Side-chain swaps in a minibinder against a ketosteroid isomerase homolog

The site on this ketosteroid isomerase homolog from Flavobacteriaceae poses a mixed chemical problem. Its strands expose greasy side chains among polar ones, and the bordering loops carry lysines. A two-helix, 76-residue binder has to cover the greasy surface without stranding polar groups or charges. All structures and outcomes here are computed, and no claim about binding has been checked at the bench.

Target: MKKLVVYLFIGVLLSNCDVKVTQQNDIDDIKKALNQSAENWSRGDIEGFMDVYWKSEKLQFIGKKGITYGWNATLNNYKKKYATPDQMGTLIFKVLSTDFLAKNLYSLTGEYYLKRNSGDLNGIFTLIFKKIEGKWVIVSDHTQ

Starting binder: SSESLEELKETYRNYRRDFFEQMQRLLEEEEAEEESGDNSEEAQEEREQRRAMMEAIMRNYQINMQLLQERMEAAQ

Predicted complex (target, then binder):
Amino acid sequence: MKKLVVYLFIGVLLSNCDVKVTQQNDIDDIKKALNQSAENWSRGDIEGFMDVYWKSEKLQFIGKKGITYGWNATLNNYKKKYATPDQMGTLIFKVLSTDFLAKNLYSLTGEYYLKRNSGDLNGIFTLIFKKIEGKWVIVSDHTQ
Amino acid sequence: SSESLEELKETYRNYRRDFFEQMQRLLEEEEAEEESGDNSEEAQEEREQRRAMMEAIMRNYQINMQLLQERMEAAQ
């Protein structure tokens, strides 16, 4: 009886460690994808920046004027808004929080900082990440 | 970077409209899947993923509306 209770307790502890390691690995992979995206942007590569986004017509990007559906439409909006290297500047992300939602599904809240000679920008974004075909991609982006 | 109160109010209306559209699309997908009668493990996993997505969209909407409301109050 007492040995069984101890073994059940140890089993719960080991199971919780495995869950925490798996989630931390997911979070690390998500942060790596975000950092690569910011690096691509900072070297003037908007298409490379967009690699972290879901290449689908179902991608959701929510801005002040409303929602944009689709990877291509979102890319085109970025190209219009940031037409020159000076307008693109240097992009840095700061992750504020990450939350496990379900298998292969996380939310992330962060801050972006865009350093430009024409004037710095910053804001808050909320992202939904999904693992699709082995890759972590943004399926929904709401940026303030 | 100075937004007028009227611009912020328009953003607020856009966020609310878009949130309801996002939720409506997901609810329609769930209804269609339920009508299909597919009870496979794959269908149940997709259903769980869709419901988690709805919760995530709702959380993100709440966060962004709170931030926007704070900006609107500061502009008054």

Trial 1. A56F replaces a small alanine on the binder's second helix that rests against target Ile128. The design ranks higher and becomes the best so far. Phe56 reaches across target Leu101, Ser107, Thr126 and Ile128, so the ring probably fills space that a methyl group leaves open.

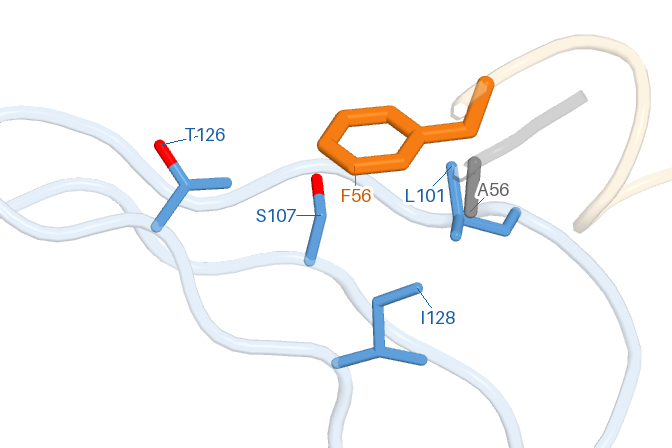
A56F beside target Leu101, Ser107, Thr126 and Ile128, with the old side chain gray, the new one orange and target residues blue. In every panel, a dashed line is a polar contact in that particular model; the text counts only contacts that most of the models share.

Trial 2. In R25K+E48L+R59E, binder Arg25 starts out packed against and hydrogen-bonded to target Tyr69, Glu48 grazes target Ala102, and Arg59 has no lasting partner. The ranking is essentially unchanged, and the swaps are dropped. Lys25 keeps the packing without the hydrogen bond, while the other two positions stay peripheral.

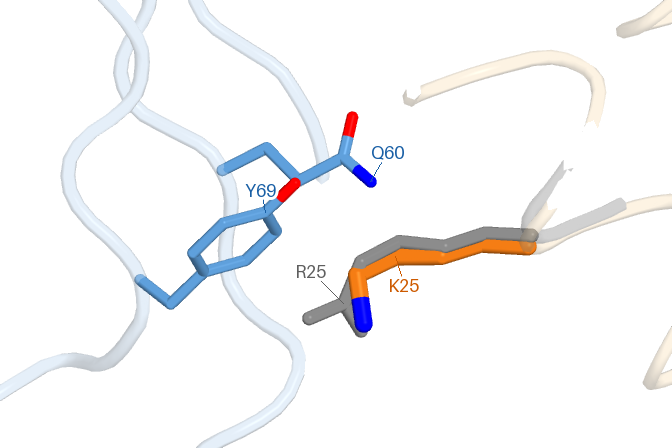
R25K with target Gln60 and Tyr69.

Trial 3. N14F+Y15L+Q49D alters binder Asn14, which bonds to the backbone of target Lys64; Tyr15, which lies on target His142; and Gln49, which bonds to target Lys130 and the Lys103 backbone. This design ranks far lower. It has no reliably modelled binding position, so new contacts cannot be read. Losing both amides may matter, but no swap can be singled out.

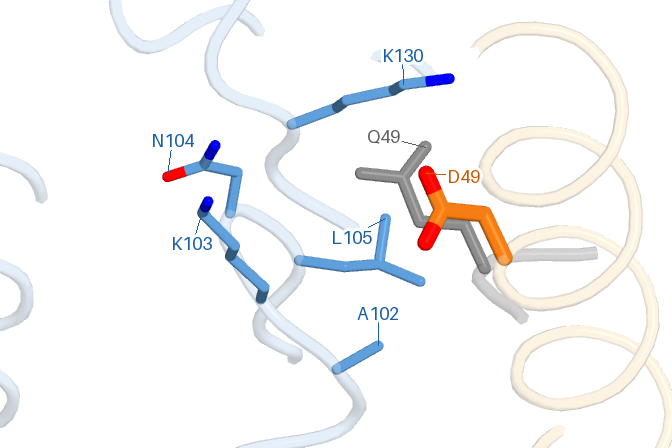
Q49D with target Ala102, Lys103, Asn104, Leu105 and Lys130.

Trial 4. Y15F+E45R+A52G again changes the binder ring on target His142, along with Glu45, which touches target Lys103 and Asn104, and Ala52, which sits on target Leu101. Binding is predicted to be much weaker. Phe15 still meets His142, but Arg45 has no stable contact and Gly52 hardly reaches Leu101. A positive charge near the lysine and a helix-loosening glycine are both plausible costs.

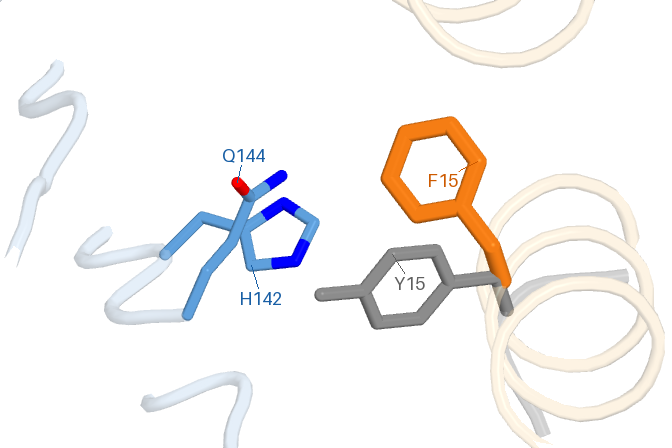
Y15F with target His142 and Gln144.

Trial 5. D18W+E21M+Q22L rewrites the first helix, where binder Asp18 lies against target Gly66 and Ile67, Glu21 hydrogen-bonds to target Tyr69, and Gln22 to target Gln60. The result ranks far below the best design so far. All three new side chains pack on the target, but both hydrogen bonds vanish, suggesting that greasy bulk is a poor substitute here.

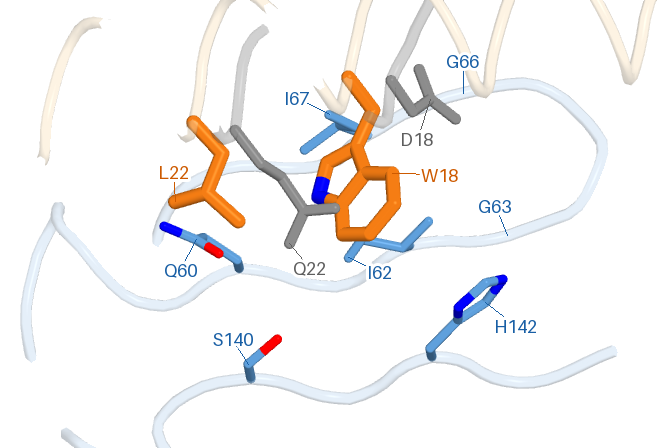
D18W and Q22L with target Gln60, Ile62, Gly66, Ile67 and their neighbors.

Trial 6. T11I+D18S changes binder Thr11, which has no consistent contact, and Asp18, beside target Gly66 and Ile67. The design is predicted to bind more tightly, and both swaps are carried forward. Ile11 leans on target Lys64, while Ser18 packs against target Ile62 and Ile67 and bonds to the Ile67 backbone. A small, neutral hydroxyl may suit this spot better than a carboxylate or tryptophan, though Ile11 could share the credit.

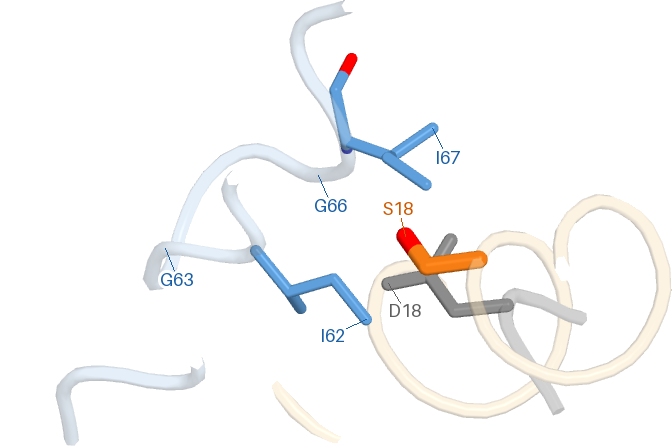
D18S with target Ile62, Gly63, Gly66 and Ile67.

Trial 7. E46L+M53R takes away binder Glu46, salt-bridged to target Lys130, and Met53, lying on target Leu105 and Ile128. It ranks lower. Leu46 only brushes the lysine, and Arg53 keeps Leu105 but loses Ile128. Breaking an ion pair and putting a charge on greasy surface could each contribute.

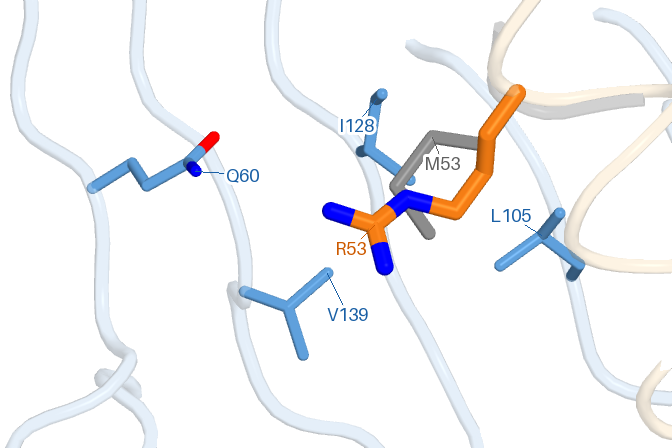
M53R with target Gln60, Leu105, Ile128 and Val139.

Trial 8. E3Y+Y15Q+E21D involves binder Glu3's salt bridge to target Lys64, Tyr15's packing on target Ile62 and His142, and Glu21's hydrogen bond to target Tyr69. Predicted binding stays about level, and nothing is kept. Tyr3 packs on Lys64 and Asp21 on Tyr69. Gln15 bonds to target His142 and the Gly63 backbone, perhaps making up for the lost ring.

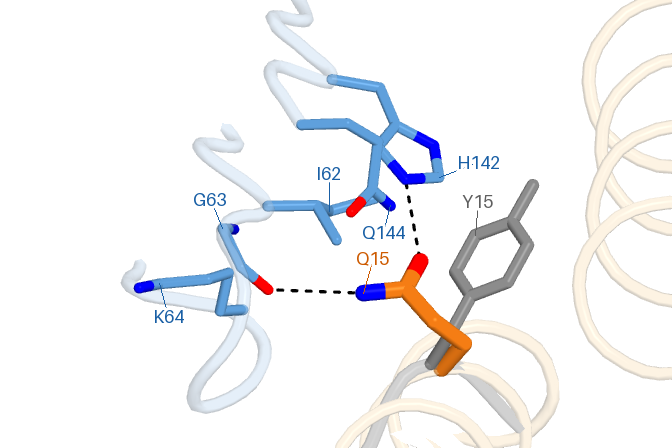
Y15Q with target Ile62, Gly63, Lys64, His142 and Gln144.

Trial 9. Y15Q+N60H pairs the same tyrosine swap with one at binder Asn60, which scarcely touches target Thr126 and His142. The design ranks about the same and is set aside. His60 packs on both residues and hydrogen-bonds to Thr126, while Gln15 now only skims His142. A gain and a loss may be cancelling.

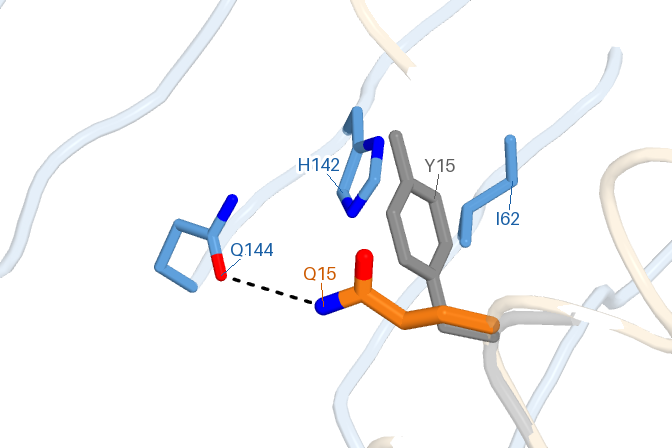
Y15Q with target Ile62, His142 and Gln144.

Trial 10. E3R+N14R+E45G changes binder residues facing the lysine loops: Glu3 pairs with target Lys64, Asn14 bonds to that residue's backbone, and Glu45 pairs with target Lys103. The ranking falls far lower. Arg3 puts a like charge near Lys64, Arg14 packs on target Lys65 without the backbone bond, and Gly45 loses contact. Repulsion and lost anchors probably add up.

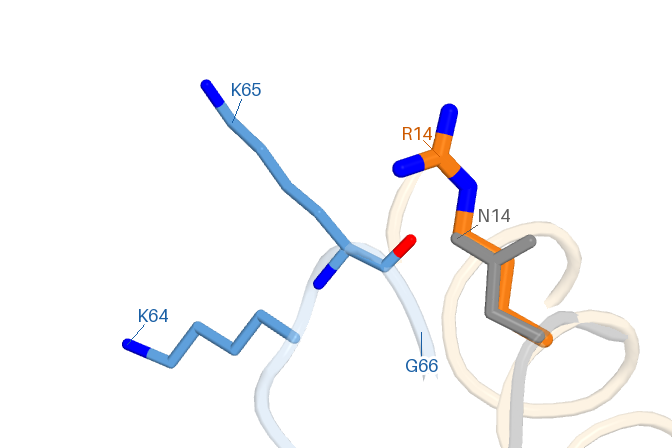
N14R with target Lys64, Lys65 and Gly66.

Trial 11. E21L+Q49L+F56V replaces binder Glu21, bonded to target Tyr69; Gln49, bonded to target Lys103 and Lys130; and Phe56, spread over the strands. The design is predicted to bind much more weakly. Neither leucine makes more than glancing contact, and Val56 keeps target Leu101 and Ile128 but loses Ser107 and Thr126. This fits the value of a large side chain at 56, although the missing hydrogen bonds may count too.

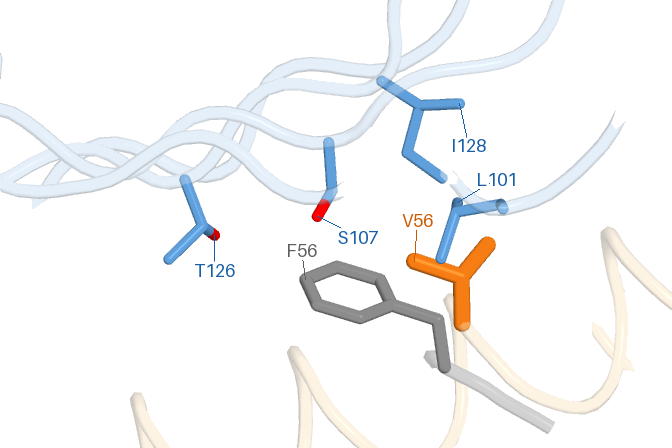
F56V with target Leu101, Ser107, Thr126 and Ile128.

Trial 12. N14K+Y15I+E21D revisits binder Asn14 at the target's Lys64 backbone, Tyr15 on target Ile62 and His142, and Glu21 at target Tyr69. It ranks far lower. Lys14 bonds to the target's Lys65 backbone instead, Ile15 has no settled contact, and Asp21 hardly reaches Tyr69. Since Asp21 appears without penalty in trial 8, the other swaps are likelier causes.

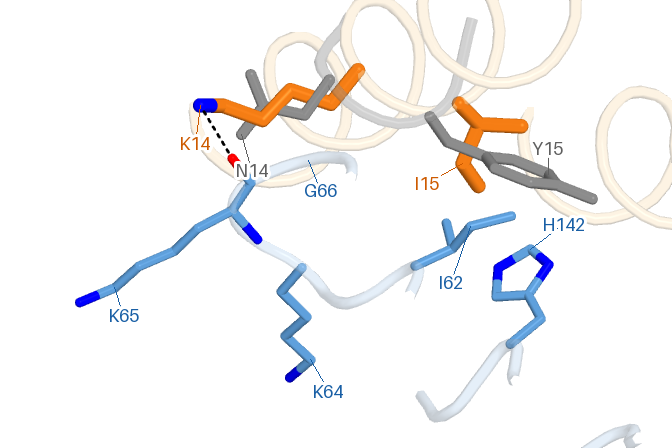
N14K and Y15I with target Ile62, Lys64, Lys65, Gly66 and His142.

Trial 13. E3R+E21L+N60D affects binder Glu3's ion pair with target Lys64, Glu21's bond to target Tyr69, and Asn60's faint contact with target Thr126 and His142. Weaker binding is predicted. Asp60 gains a hydrogen bond to His142, but Arg3 again sits near a like charge and Leu21 merely grazes Tyr69. Those costs seem to outweigh the new bond.

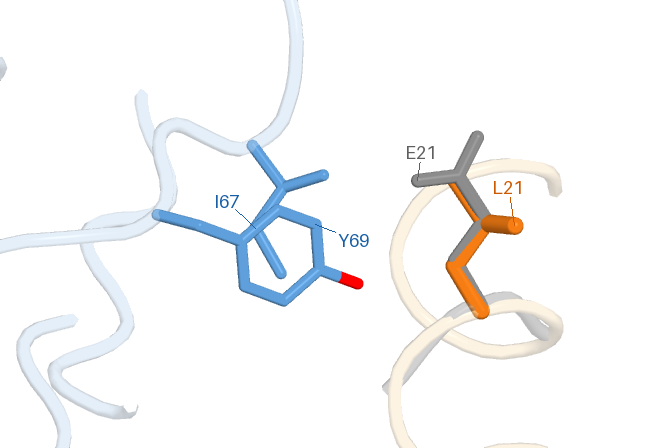
E21L with target Ile67 and Tyr69.

Trial 14. In Q22A+A52P+M53L, binder Gln22 begins bonded to target Gln60 and Ser140, Ala52 on target Leu101, and Met53 on target Leu105 and Ile128. The design ranks lower. Ala22 gives up both bonds, Leu53 retains only Ile128, and Pro52 still touches Leu101 but may strain the helix. Any of these could account for the drop.

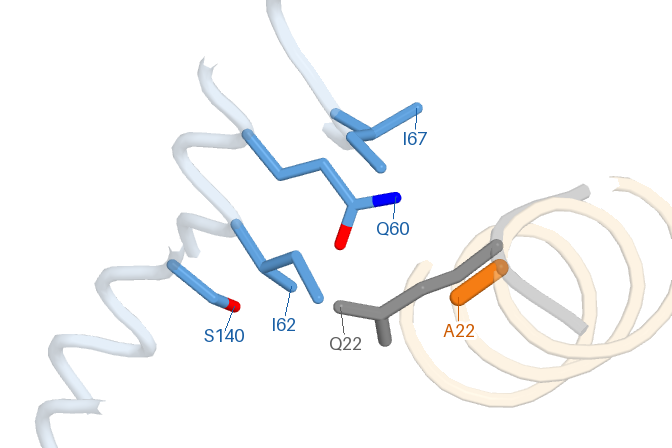
Q22A with target Gln60, Ile62, Ile67 and Ser140.

Trial 15. Y12K+E45L+N60H changes binder Tyr12, which has no regular contact; Glu45, salt-bridged to target Lys103 and bonded to Asn104; and Asn60, at the edge of target Thr126 and His142. Tighter binding is predicted, making this the best design so far. Lys12 stays off the target, Leu45 packs on Lys103, and His60 packs on Thr126 and bonds to His142. Leucine may be using the lysine's hydrocarbon stem, and histidine may close a gap, but neither effect is isolated.

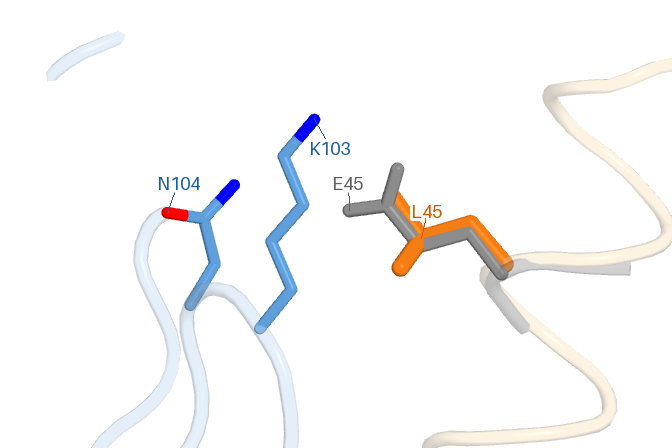
E45L with target Lys103 and Asn104.

Trial 16. E21D+H60Q alters binder Glu21, now only lightly touching target Ile67 and Tyr69, and His60, engaged with target Thr126 and His142. The ranking holds about steady, so the previous design stays. Asp21 packs on Tyr69, while Gln60 of the binder barely reaches Thr126. The histidine's contacts may be dispensable, or Asp21 may offset their loss.

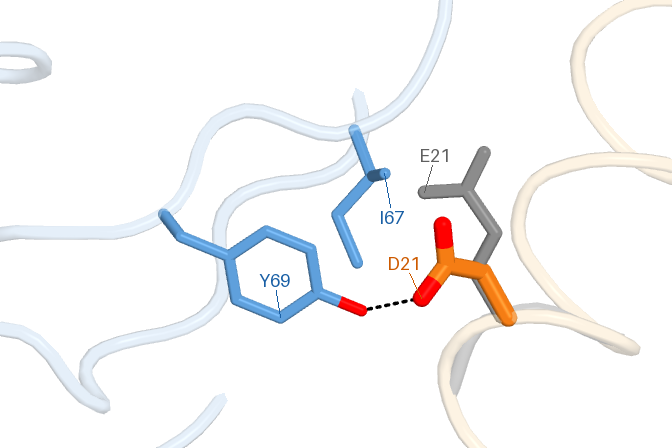
E21D with target Ile67 and Tyr69.

The overall best is the trial 15 design, carrying T11I+Y12K+D18S+E45L+A56F+N60H. It ranks far higher than the start, and its interface is predicted with confidence.

Final binder: SSESLEELKEIKRNYRRSFFEQMQRLLEEEEAEEESGDNSEEAQLEREQRRAMMEFIMRHYQINMQLLQERMEAAQ

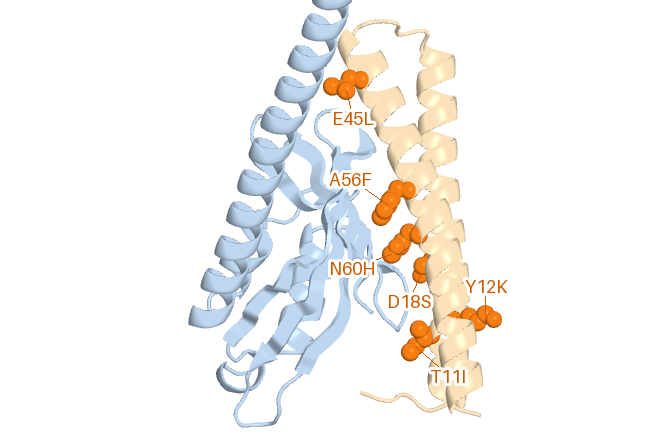
The whole final complex, with the target pale blue, the binder pale orange and side chains that differ from the start as orange spheres.

Against this target, the predictions favor a large hydrophobic ring at binder position 56, the only swap tested alone, spanning target Leu101, Ser107, Thr126 and Ile128. Binder Ala52, Met53 and Ile57 extend that greasy patch. The other preferences are inferred from combined swaps. The binder's amides are best kept: Asn14 and Gln49 for the target's loop backbones, and Gln22 for target Gln60 and Ser140. A small hydroxyl suits position 18, and isoleucine at 11 and leucine at 45 can lie along target lysines. Near target His142, tyrosine or glutamine serves at binder position 15, and histidine or glutamine at 60.

The predictions disfavor designs with positive charge at binder positions 3, 14 and 45, near the target's lysines, or at 53, over its greasy strands. They also argue against glycine or proline at 52, aliphatic side chains at 15 or 21, and trading the hydrogen-bonding amides for greasy bulk.